User: The target is an ArnR1-like winged helix-turn-helix domain-containing protein from the TACK group.

Target sequence: MSVLMDAHLRILRRLERAGPEGVVASELIPDRVAREFVLKYLASKGLIVRRRKFRGERVFITTKGLVLLRDYGDGVT

Starting nanobody, numbered sequentially along the chain: EVQLVESGGGLVQAGGSLGLSCSASGLTSSLLYMGWYRQAPGKQREFVARIYVTGRTFYADTVKGRFTISRDNAKNTVYLQMNSLKPEDTAVYYCSSKGAGEPPYWGQGTLVTVSS

Structure prediction before any mutation:
Amino acid sequence: MSVLMDAHLRILRRLERAGPEGVVASELIPDRVAREFVLKYLASKGLIVRRRKFRGERVFITTKGLVLLRDYGDGVT
Amino acid sequence: EVQLVESGGGLVQAGGSLGLSCSASGLTSSLLYMGWYRQAPGKQREFVARIYVTGRTFYADTVKGRFTISRDNAKNTVYLQMNSLKPEDTAVYYCSSKGAGEPPYWGQGTLVTVSS
Repeated sequence: MSVLMDAHLRILRRLERAGPEGVVASELIPDRVAREFVLKYLASKGLIVRRRKFRGERVFITTKGLVLLRDYGDGVT
Repeated sequence: EVQLVESGGGLVQAGGSLGLSCSASGLTSSLLYMGWYRQAPGKQREFVARIYVTGRTFYADTVKGRFTISRDNAKNTVYLQMNSLKPEDTAVYYCSSKGAGEPPYWGQGTLVTVSS
């Protein structure tokens, strides 16, 4: 059973708000070490998709990520 | 091949209302969302509204409280109800959809003209 921290949910919420263009990975998590650790985890759970671009990486939420937010979604208020 | 077809555009007076629809066909997998963008002459295309497969909706600040997006899941059709229209809402409205990490699909657009 996977455990999601509040920071993970905030990242998913930001991706949901950003929509089809996604978010540049460095804007999402500025610290390189933390960014790789967190994004690798979220991708391993199927919650995001990572796409490498010329000037960096963009991150997109998946349907699984959206469903997870719906199920946990009210917990951050 | 995914095809998005918009309808409902036209001429309307300021303060009036207009409903747009967009039907998707040719789908090979579930779409993540459906949504609307608009482009006025000489301006960049801008986000208007989006509805995710979960039913969650998002709106541009410039249309909140005036526009409502909704979806008929059985028909793969999205609707945009536009109320309290302003001349500034004049634009070509495009339907859009995509899966995660894929390029978006776009319709051909439908013109909405709001006159005083």

Reply: All structures and outcomes here are computed, so each verdict reflects a predicted interface, not a measured affinity.

User: The first round is Phe58Tyr in the nanobody's CDR2, where the phenylalanine lies against the target's Glu16 and Arg17. What happens?

Reply: It scores above the starting design and becomes the current lead. Tyr58 keeps both contacts and adds a hydrogen bond to Glu16, the likely source of the gain. Elsewhere, the binder's Thr54 reaches the target's Arg70, while its Lys98 and Ala100 lose contacts.

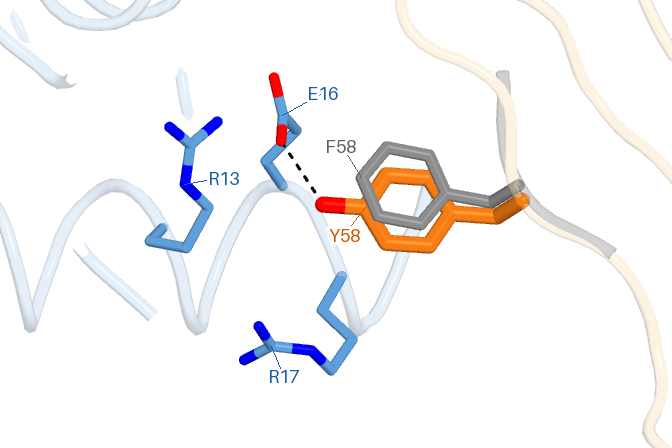
Phe58Tyr beside Arg13, Glu16 and Arg17, with the old side chain gray, the new one orange and target residues blue. These views use one predicted model apiece and draw its polar contacts as dashes; the text counts only contacts that most of the models share.

User: In CDR1, Leu32 touches the target's Thr63 and Leu66. What about Leu32Arg?

Reply: It scores far below the current lead. No reliable binding pose emerges, perhaps because a long, charged side chain is a poor partner for the hydrophobic Leu66.

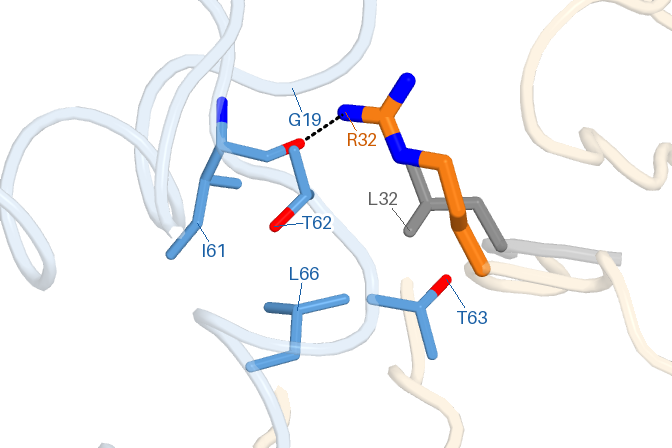
Leu32Arg with the target's Gly19, Ile61, Thr62, Thr63 and Leu66.

User: Tyr33, also in CDR1, rests on the target's Pro20. How does Tyr33Phe fare?

Reply: The score is about level, so tyrosine stays. Phenylalanine meets Pro20 too, suggesting that the hydroxyl adds little.

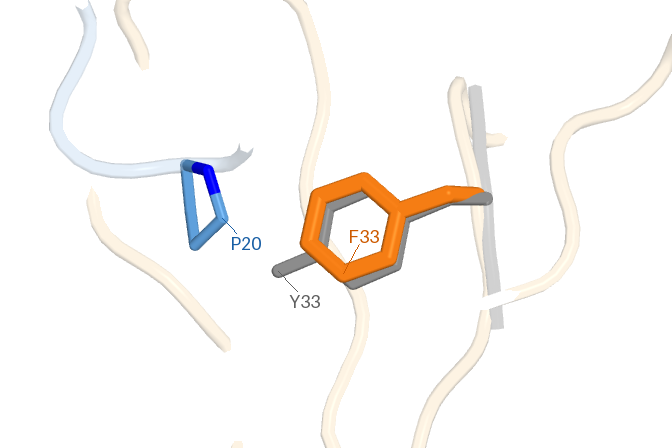
Tyr33Phe beside the target's Pro20.

User: Arg50 in CDR2 hydrogen-bonds to the backbone of the target's Arg17 and touches Gly19 and Pro20. And Arg50Pro?

Reply: The modelled interaction gets weaker. Pro50 makes no consistent target contact, probably because proline has neither arginine's reach nor its hydrogen-bond donors.

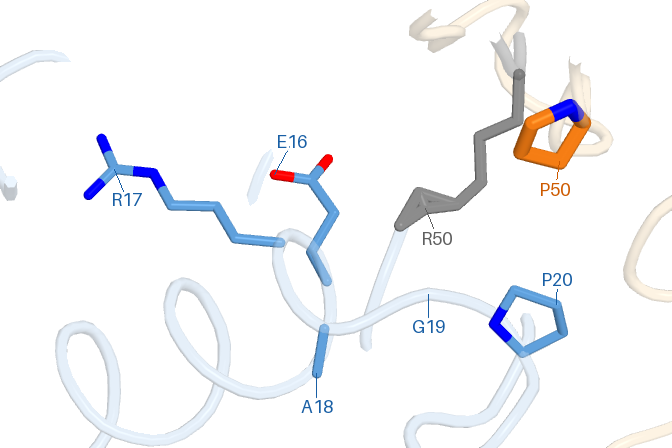
Arg50Pro with the target's stretch from Glu16 to Pro20.

User: Ser30 in CDR1 has no lasting contact with the target. What does Ser30Asn do?

Reply: It is expected to help, and joins the current lead. Asn30 makes no lasting contact either, but the binder's Lys98 regains its hydrogen bond to the target's Pro20 backbone, and Ala100 returns to the target's Thr62. The effect may be indirect, through loop shape; the contacts don't settle it.

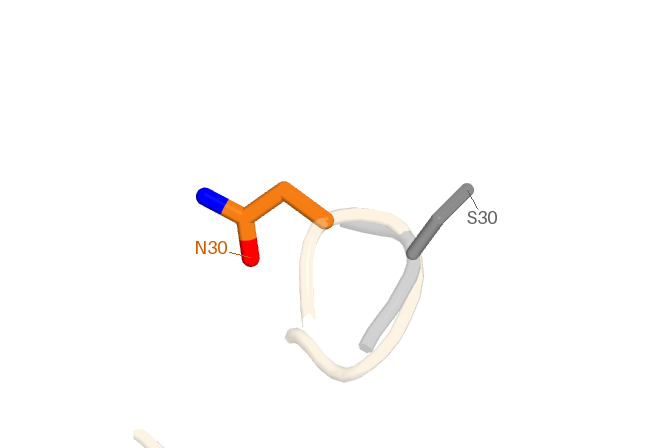
Ser30Asn, with no target residue close enough to be drawn.

User: Tyr58 now hydrogen-bonds to the target's Glu16 and lies against Glu16 and Arg17. What if Tyr58Phe reverses that mutation?

Reply: The reversal is expected to reduce affinity, so Tyr58 stays. Phenylalanine preserves the packing but cannot make the hydrogen bond. Both directions of this swap thus point to the hydroxyl's value.

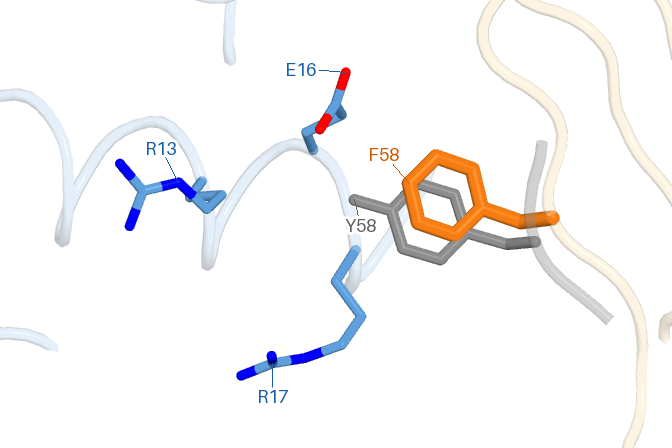
Tyr58Phe near the target's Arg13, Glu16 and Arg17.

User: In CDR3, Lys98 touches the target's Pro20 and hydrogen-bonds to its backbone. How does Lys98Gly compare?

Reply: It scores far above the current lead and takes its place. Gly98 has no persistent target contact, while the binder's Arg50 now packs against Pro20. Removing a long, charged side chain may relieve crowding or let the loop settle, though the contacts alone don't explain so large a gain.

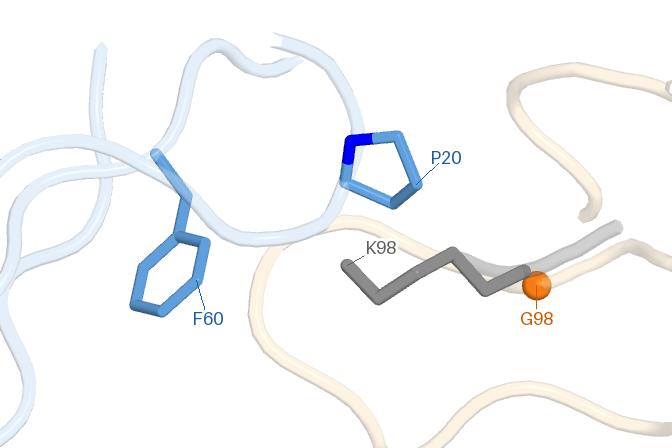
Lys98Gly with the target's Pro20 and Phe60.

User: Leu32 now sits against the target's Thr62, Thr63 and Leu66. What comes of Leu32Phe?

Reply: This mutation is expected to hurt. The ring keeps those partners and adds Ile61, but the binder's Thr54 loses the target's Arg70, and Ala100 loses Thr62. The extra bulk may nudge neighboring loops out of place.

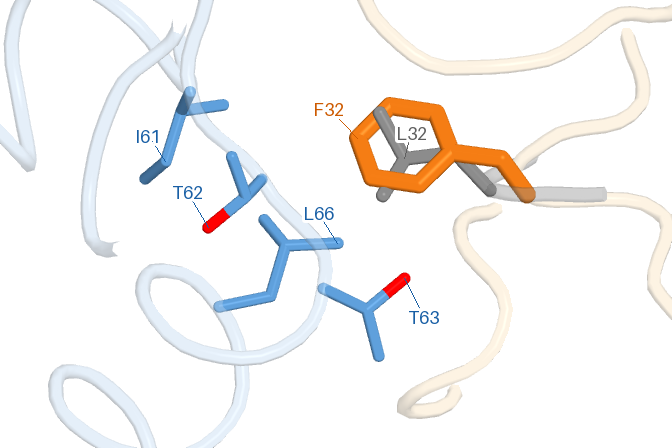
Leu32Phe among the target's Ile61, Thr62, Thr63 and Leu66.

User: And Leu32Ile, replacing the same leucine on the target's Thr62, Thr63 and Leu66?

Reply: The prediction hardly moves, and leucine stays. Ile32 touches only Leu66, so a hydrophobic side chain of this size against that residue may be enough.

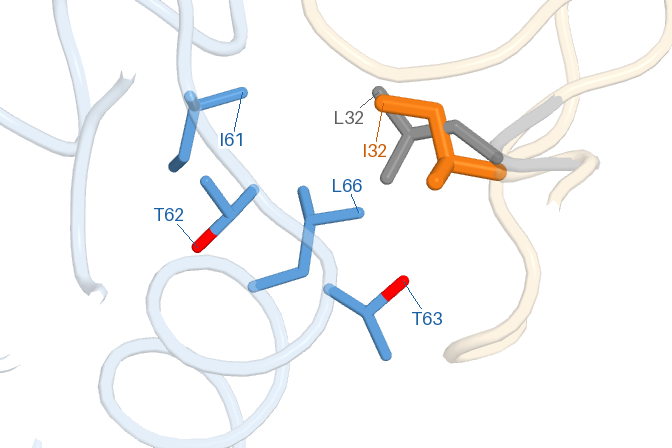
Leu32Ile among the target's Ile61, Thr62, Thr63 and Leu66.

User: Thr54 in CDR2 contacts the target's Leu66, Val67 and Arg70. What about Thr54Lys?

Reply: It scores below the current lead. Lysine still meets Leu66 and Val67, but brings a positive charge close to Arg70, which probably repels it.

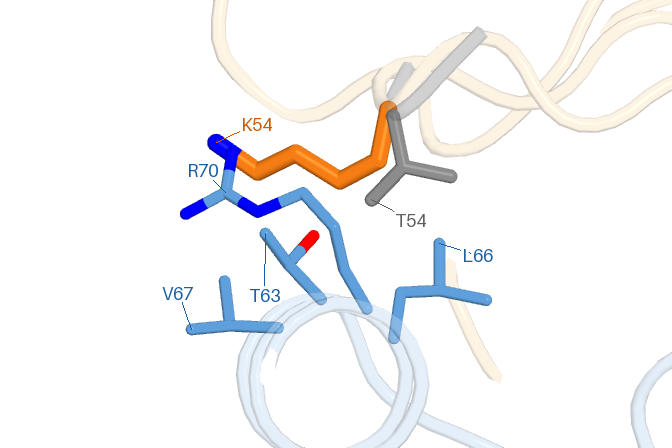
Thr54Lys with the target's Thr63, Leu66, Val67 and Arg70.

User: Gly101 in CDR3 only grazes the target's Arg51 and Phe60. What does Gly101Leu do?

Reply: It weakens the modelled interaction. Leucine reaches the target's Val49 and Phe60, but the binder's Leu32 and Ala100 both come away from Thr62. Making room for a side chain here may shift the loop.

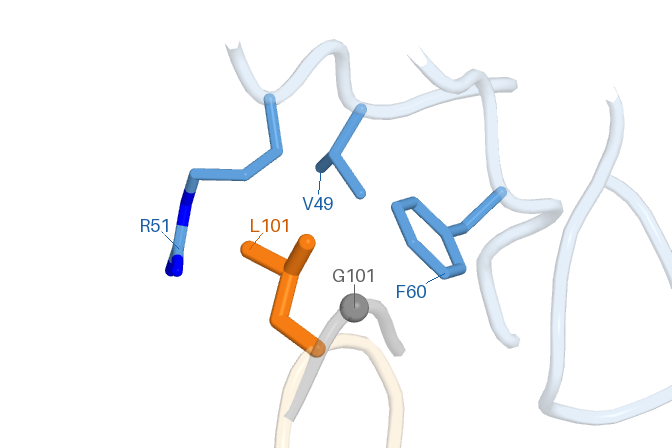
Gly101Leu beside the target's Val49, Arg51 and Phe60.

User: How about Leu32Tyr, again where leucine meets the target's Thr62, Thr63 and Leu66?

Reply: A large drop in affinity is predicted. Tyrosine hydrogen-bonds to the target's Ile61 backbone and touches Ile61 and Leu66, but loses both threonines. Together with the other substitutions, this suggests a pocket sized for leucine or isoleucine, where a new hydrogen bond cannot offset a poor fit.

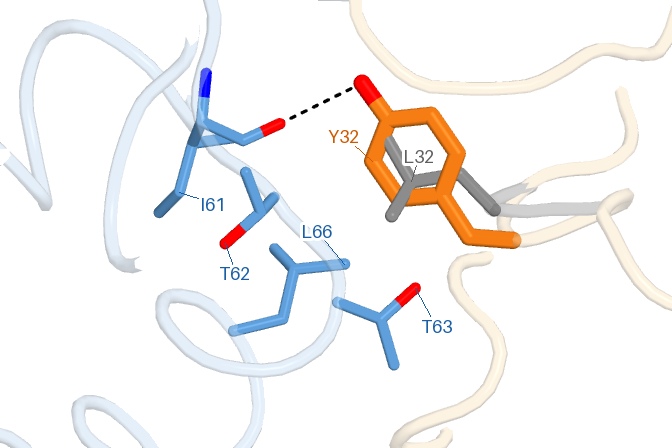
Leu32Tyr among the target's Ile61, Thr62, Thr63 and Leu66.

User: Tyr52 in CDR2 lies against the target's Glu16 and Leu66 and hydrogen-bonds to the Glu16 backbone. What happens with Tyr52Met?

Reply: The modelled interaction gets much weaker. Methionine touches both residues but loses the hydrogen bond. The binder's Arg50 also loses its hold on the target's Arg17 and Pro20, and Thr54 leaves Val67. The rigid ring and its hydroxyl probably anchor the surrounding loop.

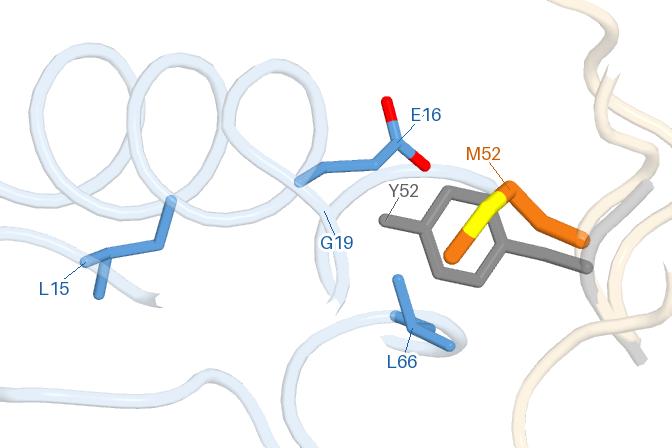
Tyr52Met with the target's Leu15, Glu16, Gly19 and Leu66.

User: Arg56 in CDR2 packs against the target's Glu16 in a salt bridge, and lies near its Arg13. And Arg56Ser?

Reply: The two score about the same, so arginine remains. Serine hydrogen-bonds to Glu16, and that bond, plus relief from the like charge of Arg13, may compensate for the lost salt bridge.

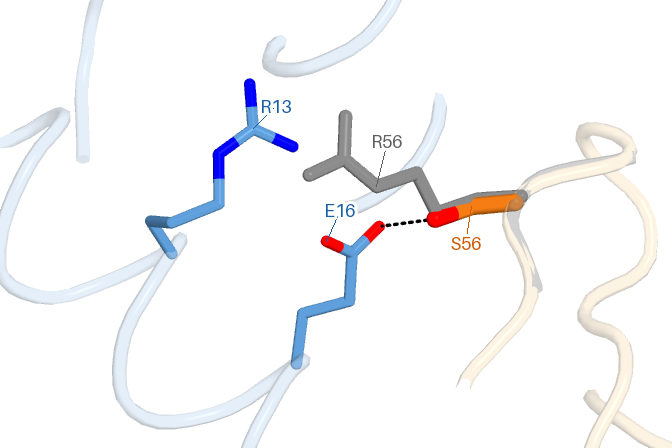
Arg56Ser near the target's Arg13 and Glu16.

User: Back at Tyr33, which rests on the target's Pro20, what does Tyr33Glu do?

Reply: It falls far below the current lead. Glutamate still touches Pro20, so the contacts alone don't explain the drop. Since phenylalanine is tolerated, the proline probably favors an aromatic face over a charged group.

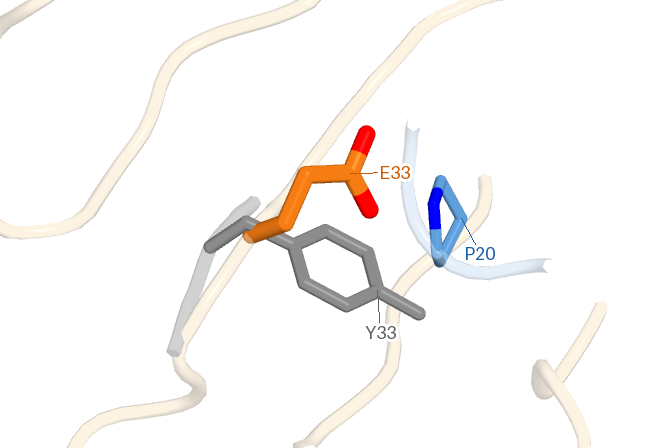
Tyr33Glu beside the target's Pro20.

User: Ala100 in CDR3 touches the target's Thr62. How does Ala100Val fare?

Reply: No real change is expected, and alanine stays. Valine keeps Thr62 and adds the target's Val49, while the binder's Leu32 loses Thr62, possibly an even trade.

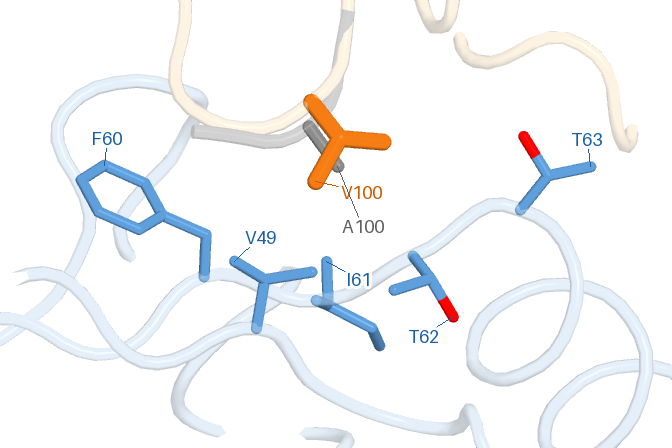
Ala100Val with the target's Val49 and Phe60 through Thr63.

User: Val53 in CDR2 just brushes the target's Thr63 and Leu66. What about Val53Ile?

Reply: It scores roughly level with the current lead and is not kept. Isoleucine settles against Thr63, but that contact appears too peripheral to matter.

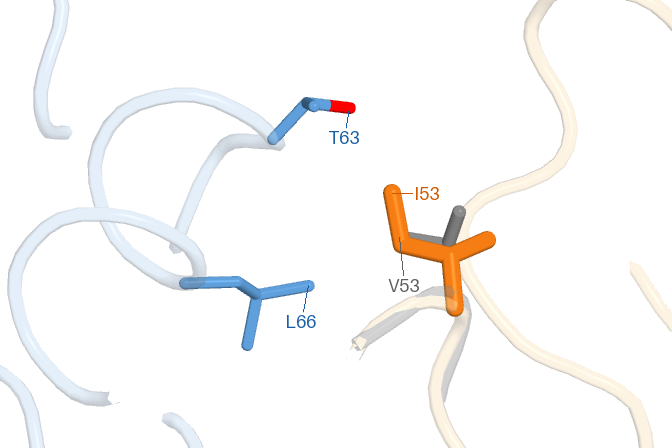
Val53Ile near the target's Thr63 and Leu66.

User: And Gly101Phe, where glycine makes only glancing contact with the target's Arg51 and Phe60?

Reply: It is expected to hurt. The ring lies against the target's Val49, Arg51 and Phe60, but the binder's Leu32 and Ala100 again lose Thr62. As with leucine here, added bulk seems to displace existing contacts.

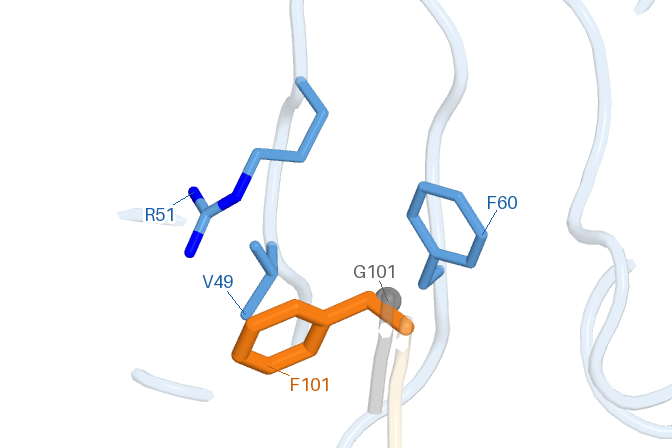
Gly101Phe beside the target's Val49, Arg51 and Phe60.

User: Which design comes out best, and what does this target want from a binder?

Reply: The best carries Ser30Asn, Phe58Tyr and Lys98Gly. It scores far above the start, with a confidently predicted interface.

Its sequence is: EVQLVESGGGLVQAGGSLGLSCSASGLTSNLLYMGWYRQAPGKQREFVARIYVTGRTYYADTVKGRFTISRDNAKNTVYLQMNSLKPEDTAVYYCSSGGAGEPPYWGQGTLVTVSS

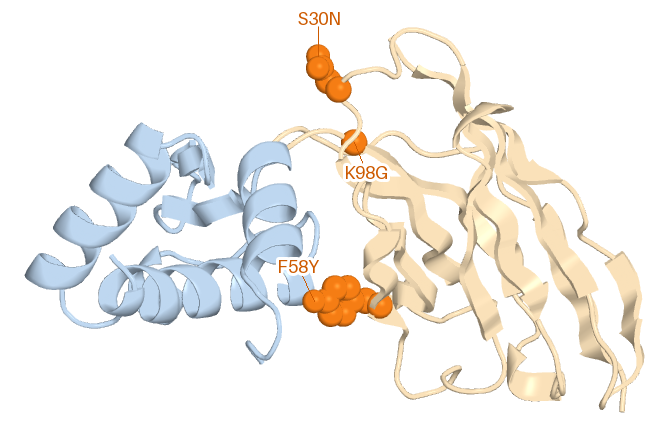
The final complex, with the target pale blue, the binder pale orange and side chains that differ from the start as orange spheres.

The predictions favor hydrogen-bond donors facing the target's Glu16 and Arg17: the binder's Tyr52 and Arg50 for the backbone, and Tyr58 for Glu16. Binder position 56 accepts arginine or serine. The target's Pro20 is best met by an aromatic ring at binder position 33, and its Leu66 by leucine or isoleucine at 32, with the uncharged Thr54 alongside. The final model also has the binder's framework Tyr37 hydrogen-bonding to the target's Glu21, though no round tests this.

In CDR3, the predictions favor small residues: glycine at 98 and 101, and alanine or valine at 100. Asparagine is preferred to serine at binder position 30, for unclear reasons. They disfavor aromatic rings or arginine at 32, glutamate at 33, proline at 50, methionine at 52, bulk at 101, and a positive charge at 54 beside the target's Arg70.